# Tuning a nanobody against acetolactate synthase 2 small subunit

The target is the acetolactate synthase 2 small subunit from Gammaproteobacteria.

Target sequence: MMHTLAITVQQRPEVLERVLRVTRHRGFTVTNMQMRLLDDASMALDMQVQAERAIELLSNQLDKLIDVTHCEVLTQASAKQRAHA

Starting nanobody, numbered sequentially along its chain: QVQLQESGGGLVQAGGSLRLSCAASGYTSSSYYNAWYRQAPGKEREFVAAIYIKGAINYADSVKGRFTISRDNAKNTVYLQMNSLKPEDTAVYYCAARPPGSYSGYKYWGQGTQVTVSS

All structures and binding effects here are computed predictions, which only experiments could confirm.

## CDR2 and CDR3 around target D40 and T69

The first variant carries Y52F in CDR2 and is predicted to bind more tightly than the starting nanobody. The starting complex cannot be modelled reliably, so the tyrosine's contacts are unknown, but F52 rests against target Q10, D40, S42 and T69. Removing the hydroxyl may let the ring settle without burying a polar group. This variant becomes the template, the design on which further mutations are made.

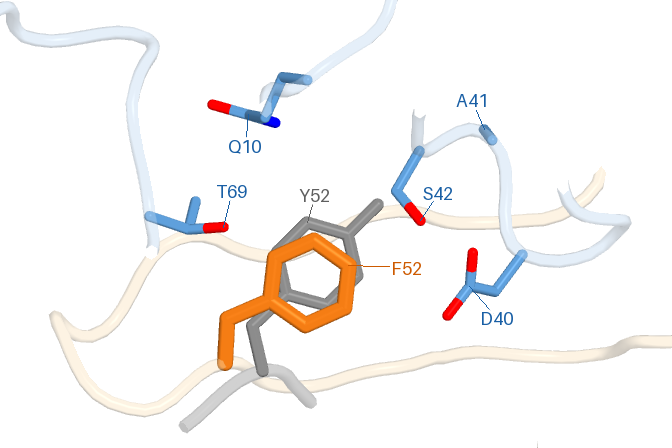
Y52F beside target Q10, D40, S42 and T69, with the old side chain gray, the new one orange and target residues blue. Here and below, any dashes link polar atoms that lie close in one sampled model; the description keeps to bonds found in a majority of the models.

R98K, in CDR3, leaves predicted binding about the same. The arginine forms a salt bridge with target D40 and a hydrogen bond to target S42, whereas lysine keeps only the salt bridge. This suggests that the positive charge matters more than the extra bond. The template retains R98.

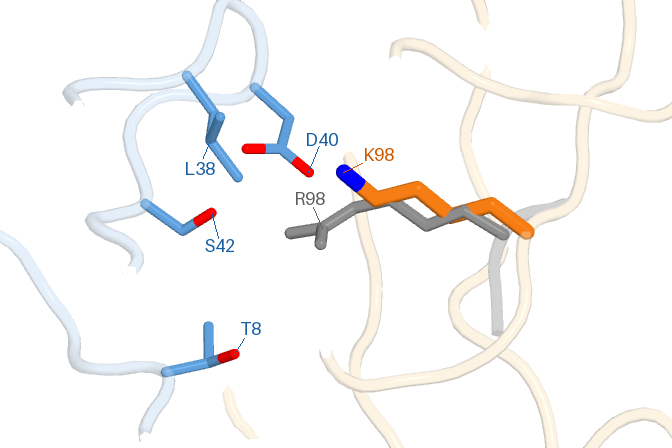
R98K with target T8, L38, D40 and S42.

With I53S in CDR2, the nanobody is predicted to bind more tightly. Isoleucine has no lasting contact with the target, while the small, polar serine hydrogen-bonds to the backbone of target T69. The backbone of binder G101 also gains a bond to target T8. Replacing an idle hydrophobic group with a hydroxyl that has a partner probably explains the gain, and S53 joins the template.

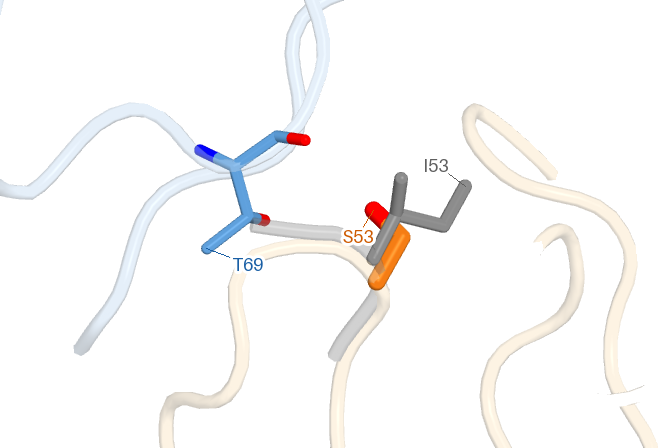
I53S next to target T69.

## CDR3 near target L38

The CDR3 mutation S102N is predicted to make the nanobody bind more weakly. Serine grazes target L38, A44 and R82, and asparagine brushes only R82. Nearby, binder G101 loses its bond to target T8, and binder Y103 loses its contact with target Q34. The larger amide may be nudging the loop out of position, so S102 stays.

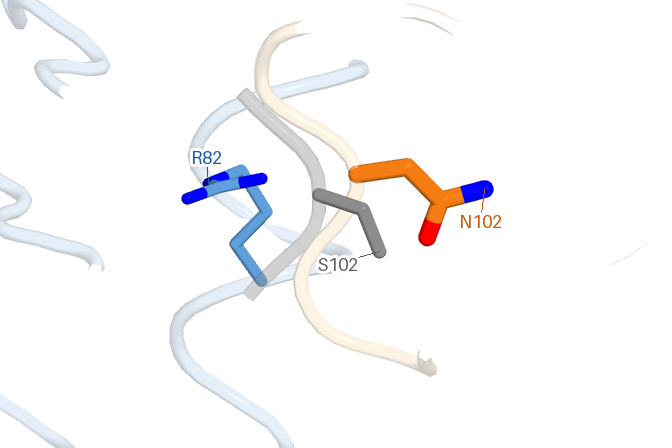
S102N next to target R82.

A variant with G105W, further along CDR3, is predicted to bind more weakly. Glycine only skims target L38. Tryptophan lies against target D39, but binder Y103 again parts from target Q34. A bulky ring beside a carboxylate may be poor compensation for the backbone freedom that glycine allows, and the mutation is dropped.

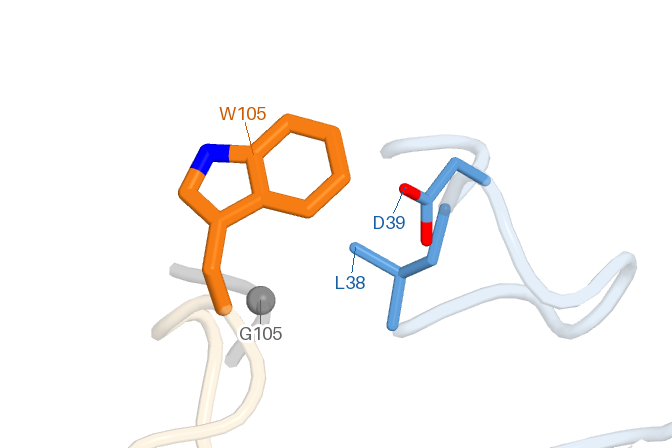
G105W with target L38 and D39.

## CDR1 and CDR2 across target T8 and Q10

Y33R, in CDR1, gives weaker predicted binding. Tyrosine sits against target T8 and hydrogen-bonds to both the side chain and backbone of target T69. Arginine instead forms a salt bridge with target D40 and a hydrogen bond to target S42.

Those residues already have partners: binder F52 now loses its contact with D40, and binder R98 its bond to S42. The bond from binder G101 to target T8 also goes. The arginine appears to compete with its neighbours while abandoning the tyrosine's site, and the template keeps Y33.

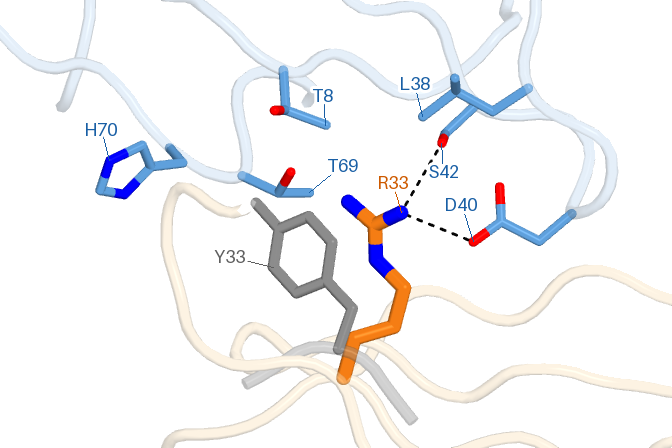
Y33R among target T8, D40, S42 and T69.

The CDR2 variant F52A is predicted to bind about as tightly as the template. Alanine still meets target T69 but no longer reaches Q10, D40 or S42. Binder Y33 gains a hydrogen bond to target Q10, while binder G101 loses its bond to target T8. The ring seems dispensable, perhaps because a small nonpolar contact and the new bond suffice. With no advantage to the change, F52 remains.

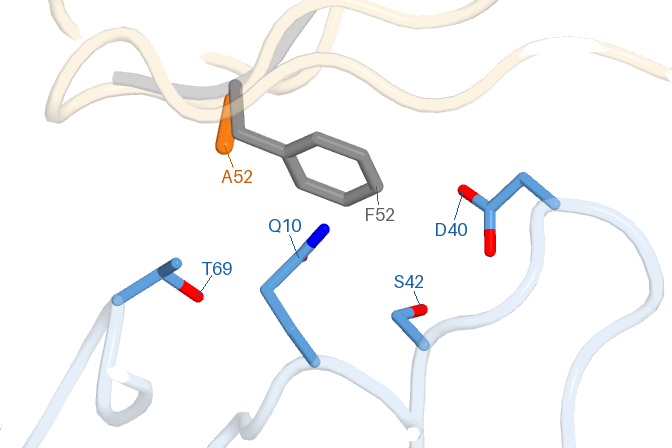
F52A with target Q10, D40, S42 and T69.

At the same position, F52N yields a variant predicted to bind more weakly. Asparagine keeps the contact with target T69 and hydrogen-bonds to target Q10. However, binder N58 loses its bond to the backbone of target D40, binder G101 its bond to target T8, and binder Y103 its contact with target Q34. Since phenylalanine and alanine fare better than tyrosine and asparagine, this site may prefer a wholly nonpolar side chain. The template is unchanged.

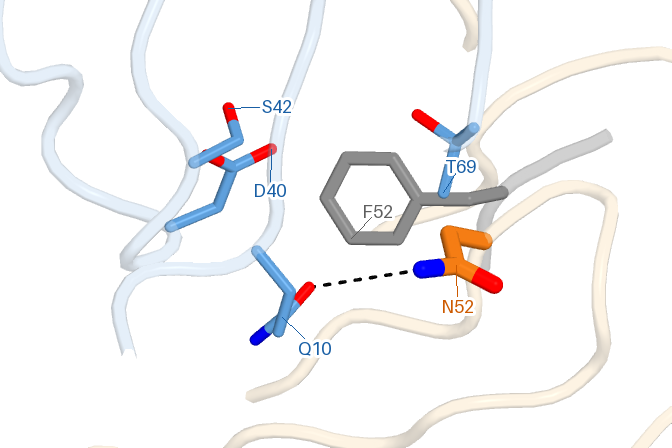
F52N with target Q10, D40, S42 and T69.

## CDR3 along target R36 and A44

Combining G101R, S102N and Y103T in CDR3 weakens predicted binding. R101 keeps glycine's backbone bond to target R82, loses the one to T8, and adds a salt bridge with target E72 and a hydrogen bond to S78. N102 loses serine's light contacts. Where Y103 lies across target Q34, R36, A44 and D46, T103 rests on A44 and R82 and hydrogen-bonds to R36 and R82.

New polar contacts thus do not guarantee a gain. S102N, unfavorable alone, is a plausible cause, though this variant cannot separate the mutations. The combination is set aside.

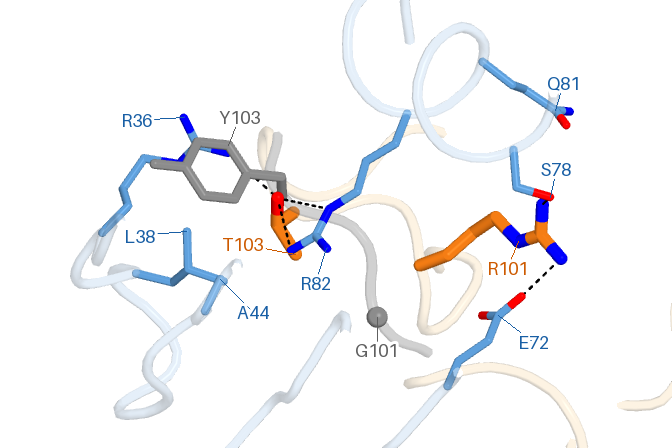
Y103T and G101R with target R36, A44, E72, S78 and R82.

Pairing Y33H in CDR1 with Y103T in CDR3 makes no clear difference to predicted binding. Histidine gives up the tyrosine's bonds to target T69 and hydrogen-bonds to target T8, whose backbone partner in the binder shifts from G101 to P100. T103 retains only the contact with target A44. The mutations may each be neutral or may cancel out, and the template stays as it is.

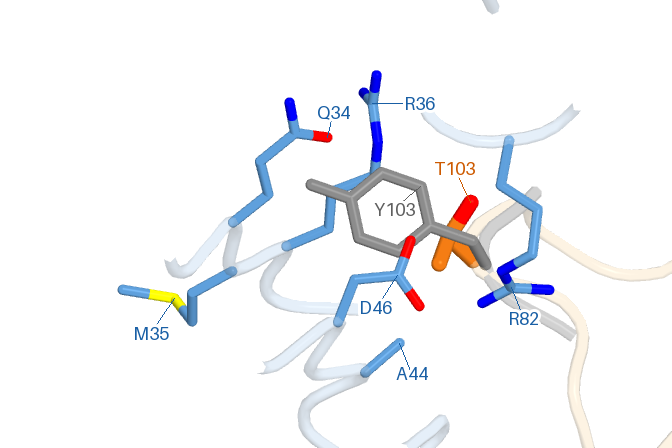
Y103T with target Q34, R36, A44 and D46.

## CDR2 and CDR1 beside target A41 and T8

The N58S variant, altered in CDR2, is predicted to bind more weakly. Asparagine hydrogen-bonds to target Q10 and the backbone of D40 while touching A41. Serine holds only the D40 bond, probably because it is too short to bridge these segments of the target. N58 is kept.

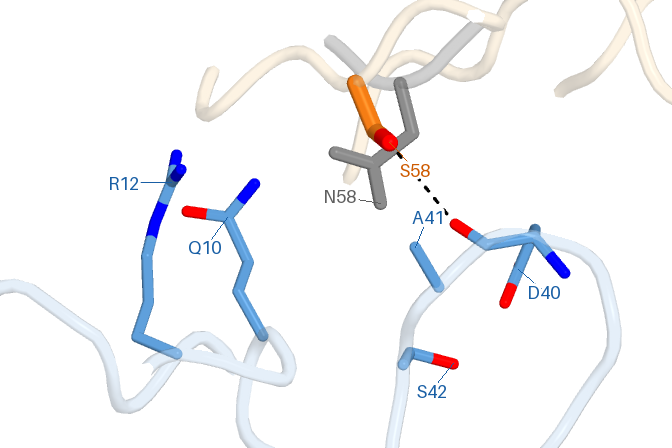
N58S with target Q10, D40 and A41.

When Y33H in CDR1 comes with A56S in CDR2, the nanobody is predicted to bind more tightly. H33 hydrogen-bonds to target T8 and fits against T8 and T69, without the tyrosine's bonds to T69. S56 only brushes target Q10 and T69, whereas alanine presses against Q10. Binder P100 again takes over the bond to target T8 from G101, and binder N58 stops packing against target A41.

The histidine's contacts offer a possible explanation, but neither mutation is tested alone, so the credit belongs to the pair. Both enter the template.

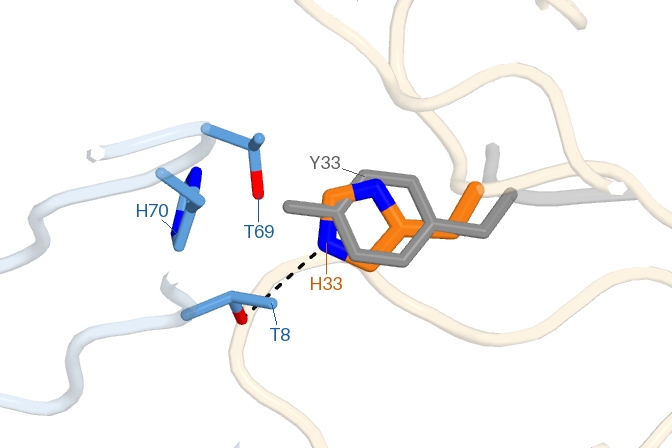
Y33H with target T8, T69 and H70.

## CDR3 facing target E72 and R82

Together, G101R and S102N in CDR3 give a variant predicted to bind more weakly. R101 preserves the backbone bond to target R82 and adds a salt bridge with E72 and a hydrogen bond to S78. N102 loses serine's faint contacts with target A44 and R82. Binder Y103 gains contact with target R82, while binder H33 slips off target T69. Every variant containing N102 has fared worse, which casts suspicion on the asparagine. The pair is not adopted.

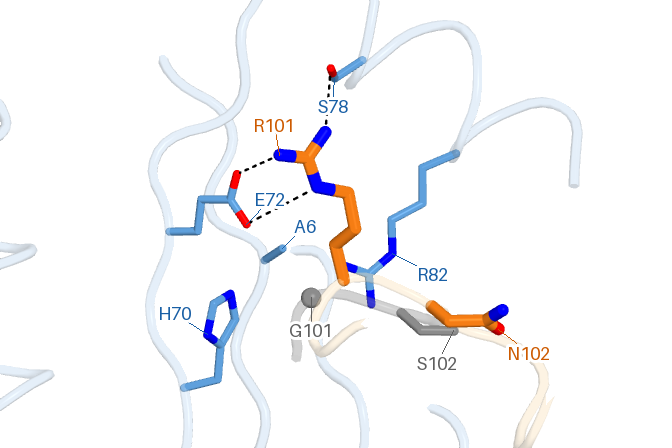
G101R and S102N with target E72, S78 and R82.

With P99D, G101R and Y103T in CDR3, the nanobody is predicted to bind more tightly. Neither proline nor aspartate at position 99 makes a lasting target contact, so contacts cannot explain its role. R101 keeps the backbone bond to target R82 and now lies along target E72 and L74, showing that arginine offers a long packing surface as well as a charge. T103 retains the tyrosine's contacts with target A44 and D46 but releases Q34, M35 and R36.

The other loops adjust too. Binder H33 shifts from target T69 to H70, binder S53 gains a hydrogen bond to target H70, and the backbones of binder K54 and target T69 bond to each other. Binder P100 loses its bond to target T8. The benefit may come from this broader resettling and cannot be assigned to one mutation. All three are carried forward.

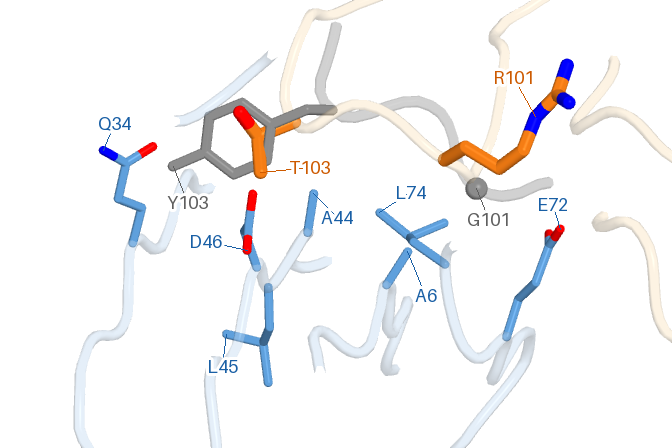
Y103T and G101R with target A44, D46, E72 and L74.

## The loops around target T69 and H70

A variant combining H33T in CDR1 with G105Y in CDR3 is predicted to bind far more weakly. In the template, H33 hydrogen-bonds to target T8 and nestles against T8 and H70, while G105 skims target R36 and L38. The variant has no reliable modelled complex, so its contacts are unknown. Losing the ring at 33, adding bulk at 105, or both could be responsible. Neither mutation is kept.

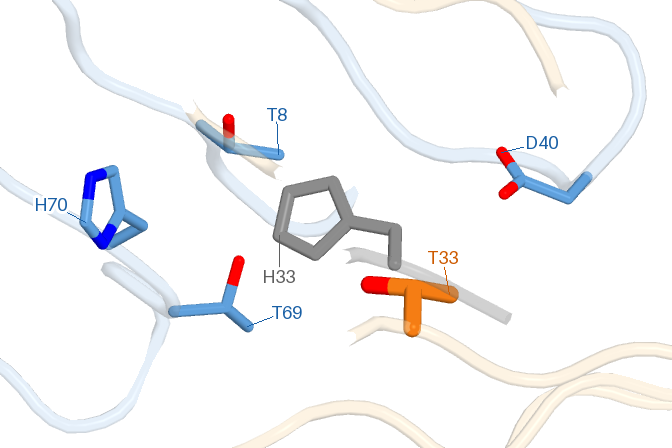
H33T with target T8, D40, T69 and H70.

K54T in CDR2, together with P100S and R101K in CDR3, makes predicted binding much weaker. K54 forms a salt bridge with target D63 and hydrogen bonds to the backbones of D63, V68 and T69, whereas threonine merely rests on T69. S100 only grazes target T8 and H70, where proline sits against H70. K101 moves onto target H70, leaving the arginine's partners E72, L74 and R82.

Binder H33 also loses its hold on target T8 and H70. New contacts from binder F52 and S56 to target Q10, and from binder T103 to target R36, evidently do not compensate. Losing the K54 network is a plausible cause, but it is not isolated, and the template stands.

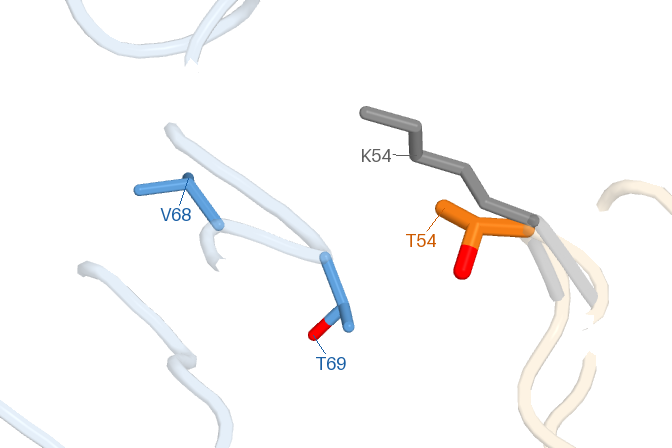
K54T with target V68 and T69, the old binder laid onto the new pose.

## The whole interface

The best design carries Y33H, Y52F, I53S, A56S, P99D, G101R and Y103T. It is predicted to bind far more tightly than the starting nanobody, and its interface is modelled with confidence.

Final sequence: QVQLQESGGGLVQAGGSLRLSCAASGYTSSSYHNAWYRQAPGKEREFVAAIFSKGSINYADSVKGRFTISRDNAKNTVYLQMNSLKPEDTAVYYCAARDPRSTSGYKYWGQGTQVTVSS

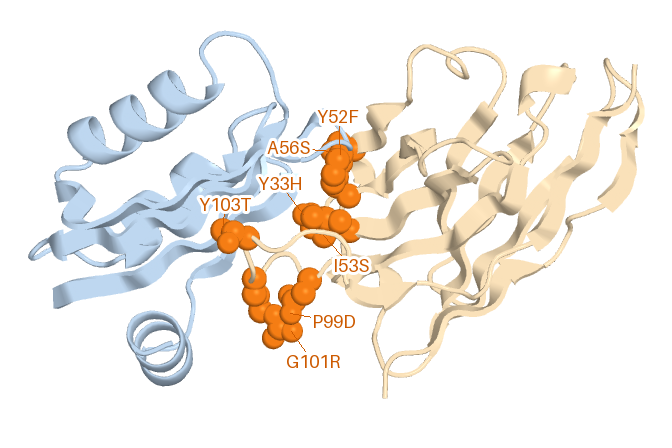
The final complex, with the target pale blue, the binder pale orange and side chains that differ from the start as orange spheres.

Around target T8, T69 and H70, the predictions favor a binder with a hydrogen-bonding ring at position 33, a nonpolar side chain at 52 and a small hydroxyl at 53. They also support keeping binder K54, which reaches target D63, although it is only changed alongside other residues.

Near target D40, they favor a positive charge at binder position 98 and an amide at 58 that can also reach target Q10. Binder Y37 and F47 in the framework and Y106 in CDR3 help cover the target's acidic D39 and D40 loop, but remain untested. In CDR3, R101 against target E72 and L74 and T103 against target A44 and D46 are favored in combination with binder D99.

The predictions disfavor asparagine at binder positions 52 and 102, a shorter side chain at 58, bulky rings at 105, and an arginine at 33 that reaches for partners already engaged. Overall, they favor additions that preserve the neighbouring contacts over a new salt bridge gained at their expense.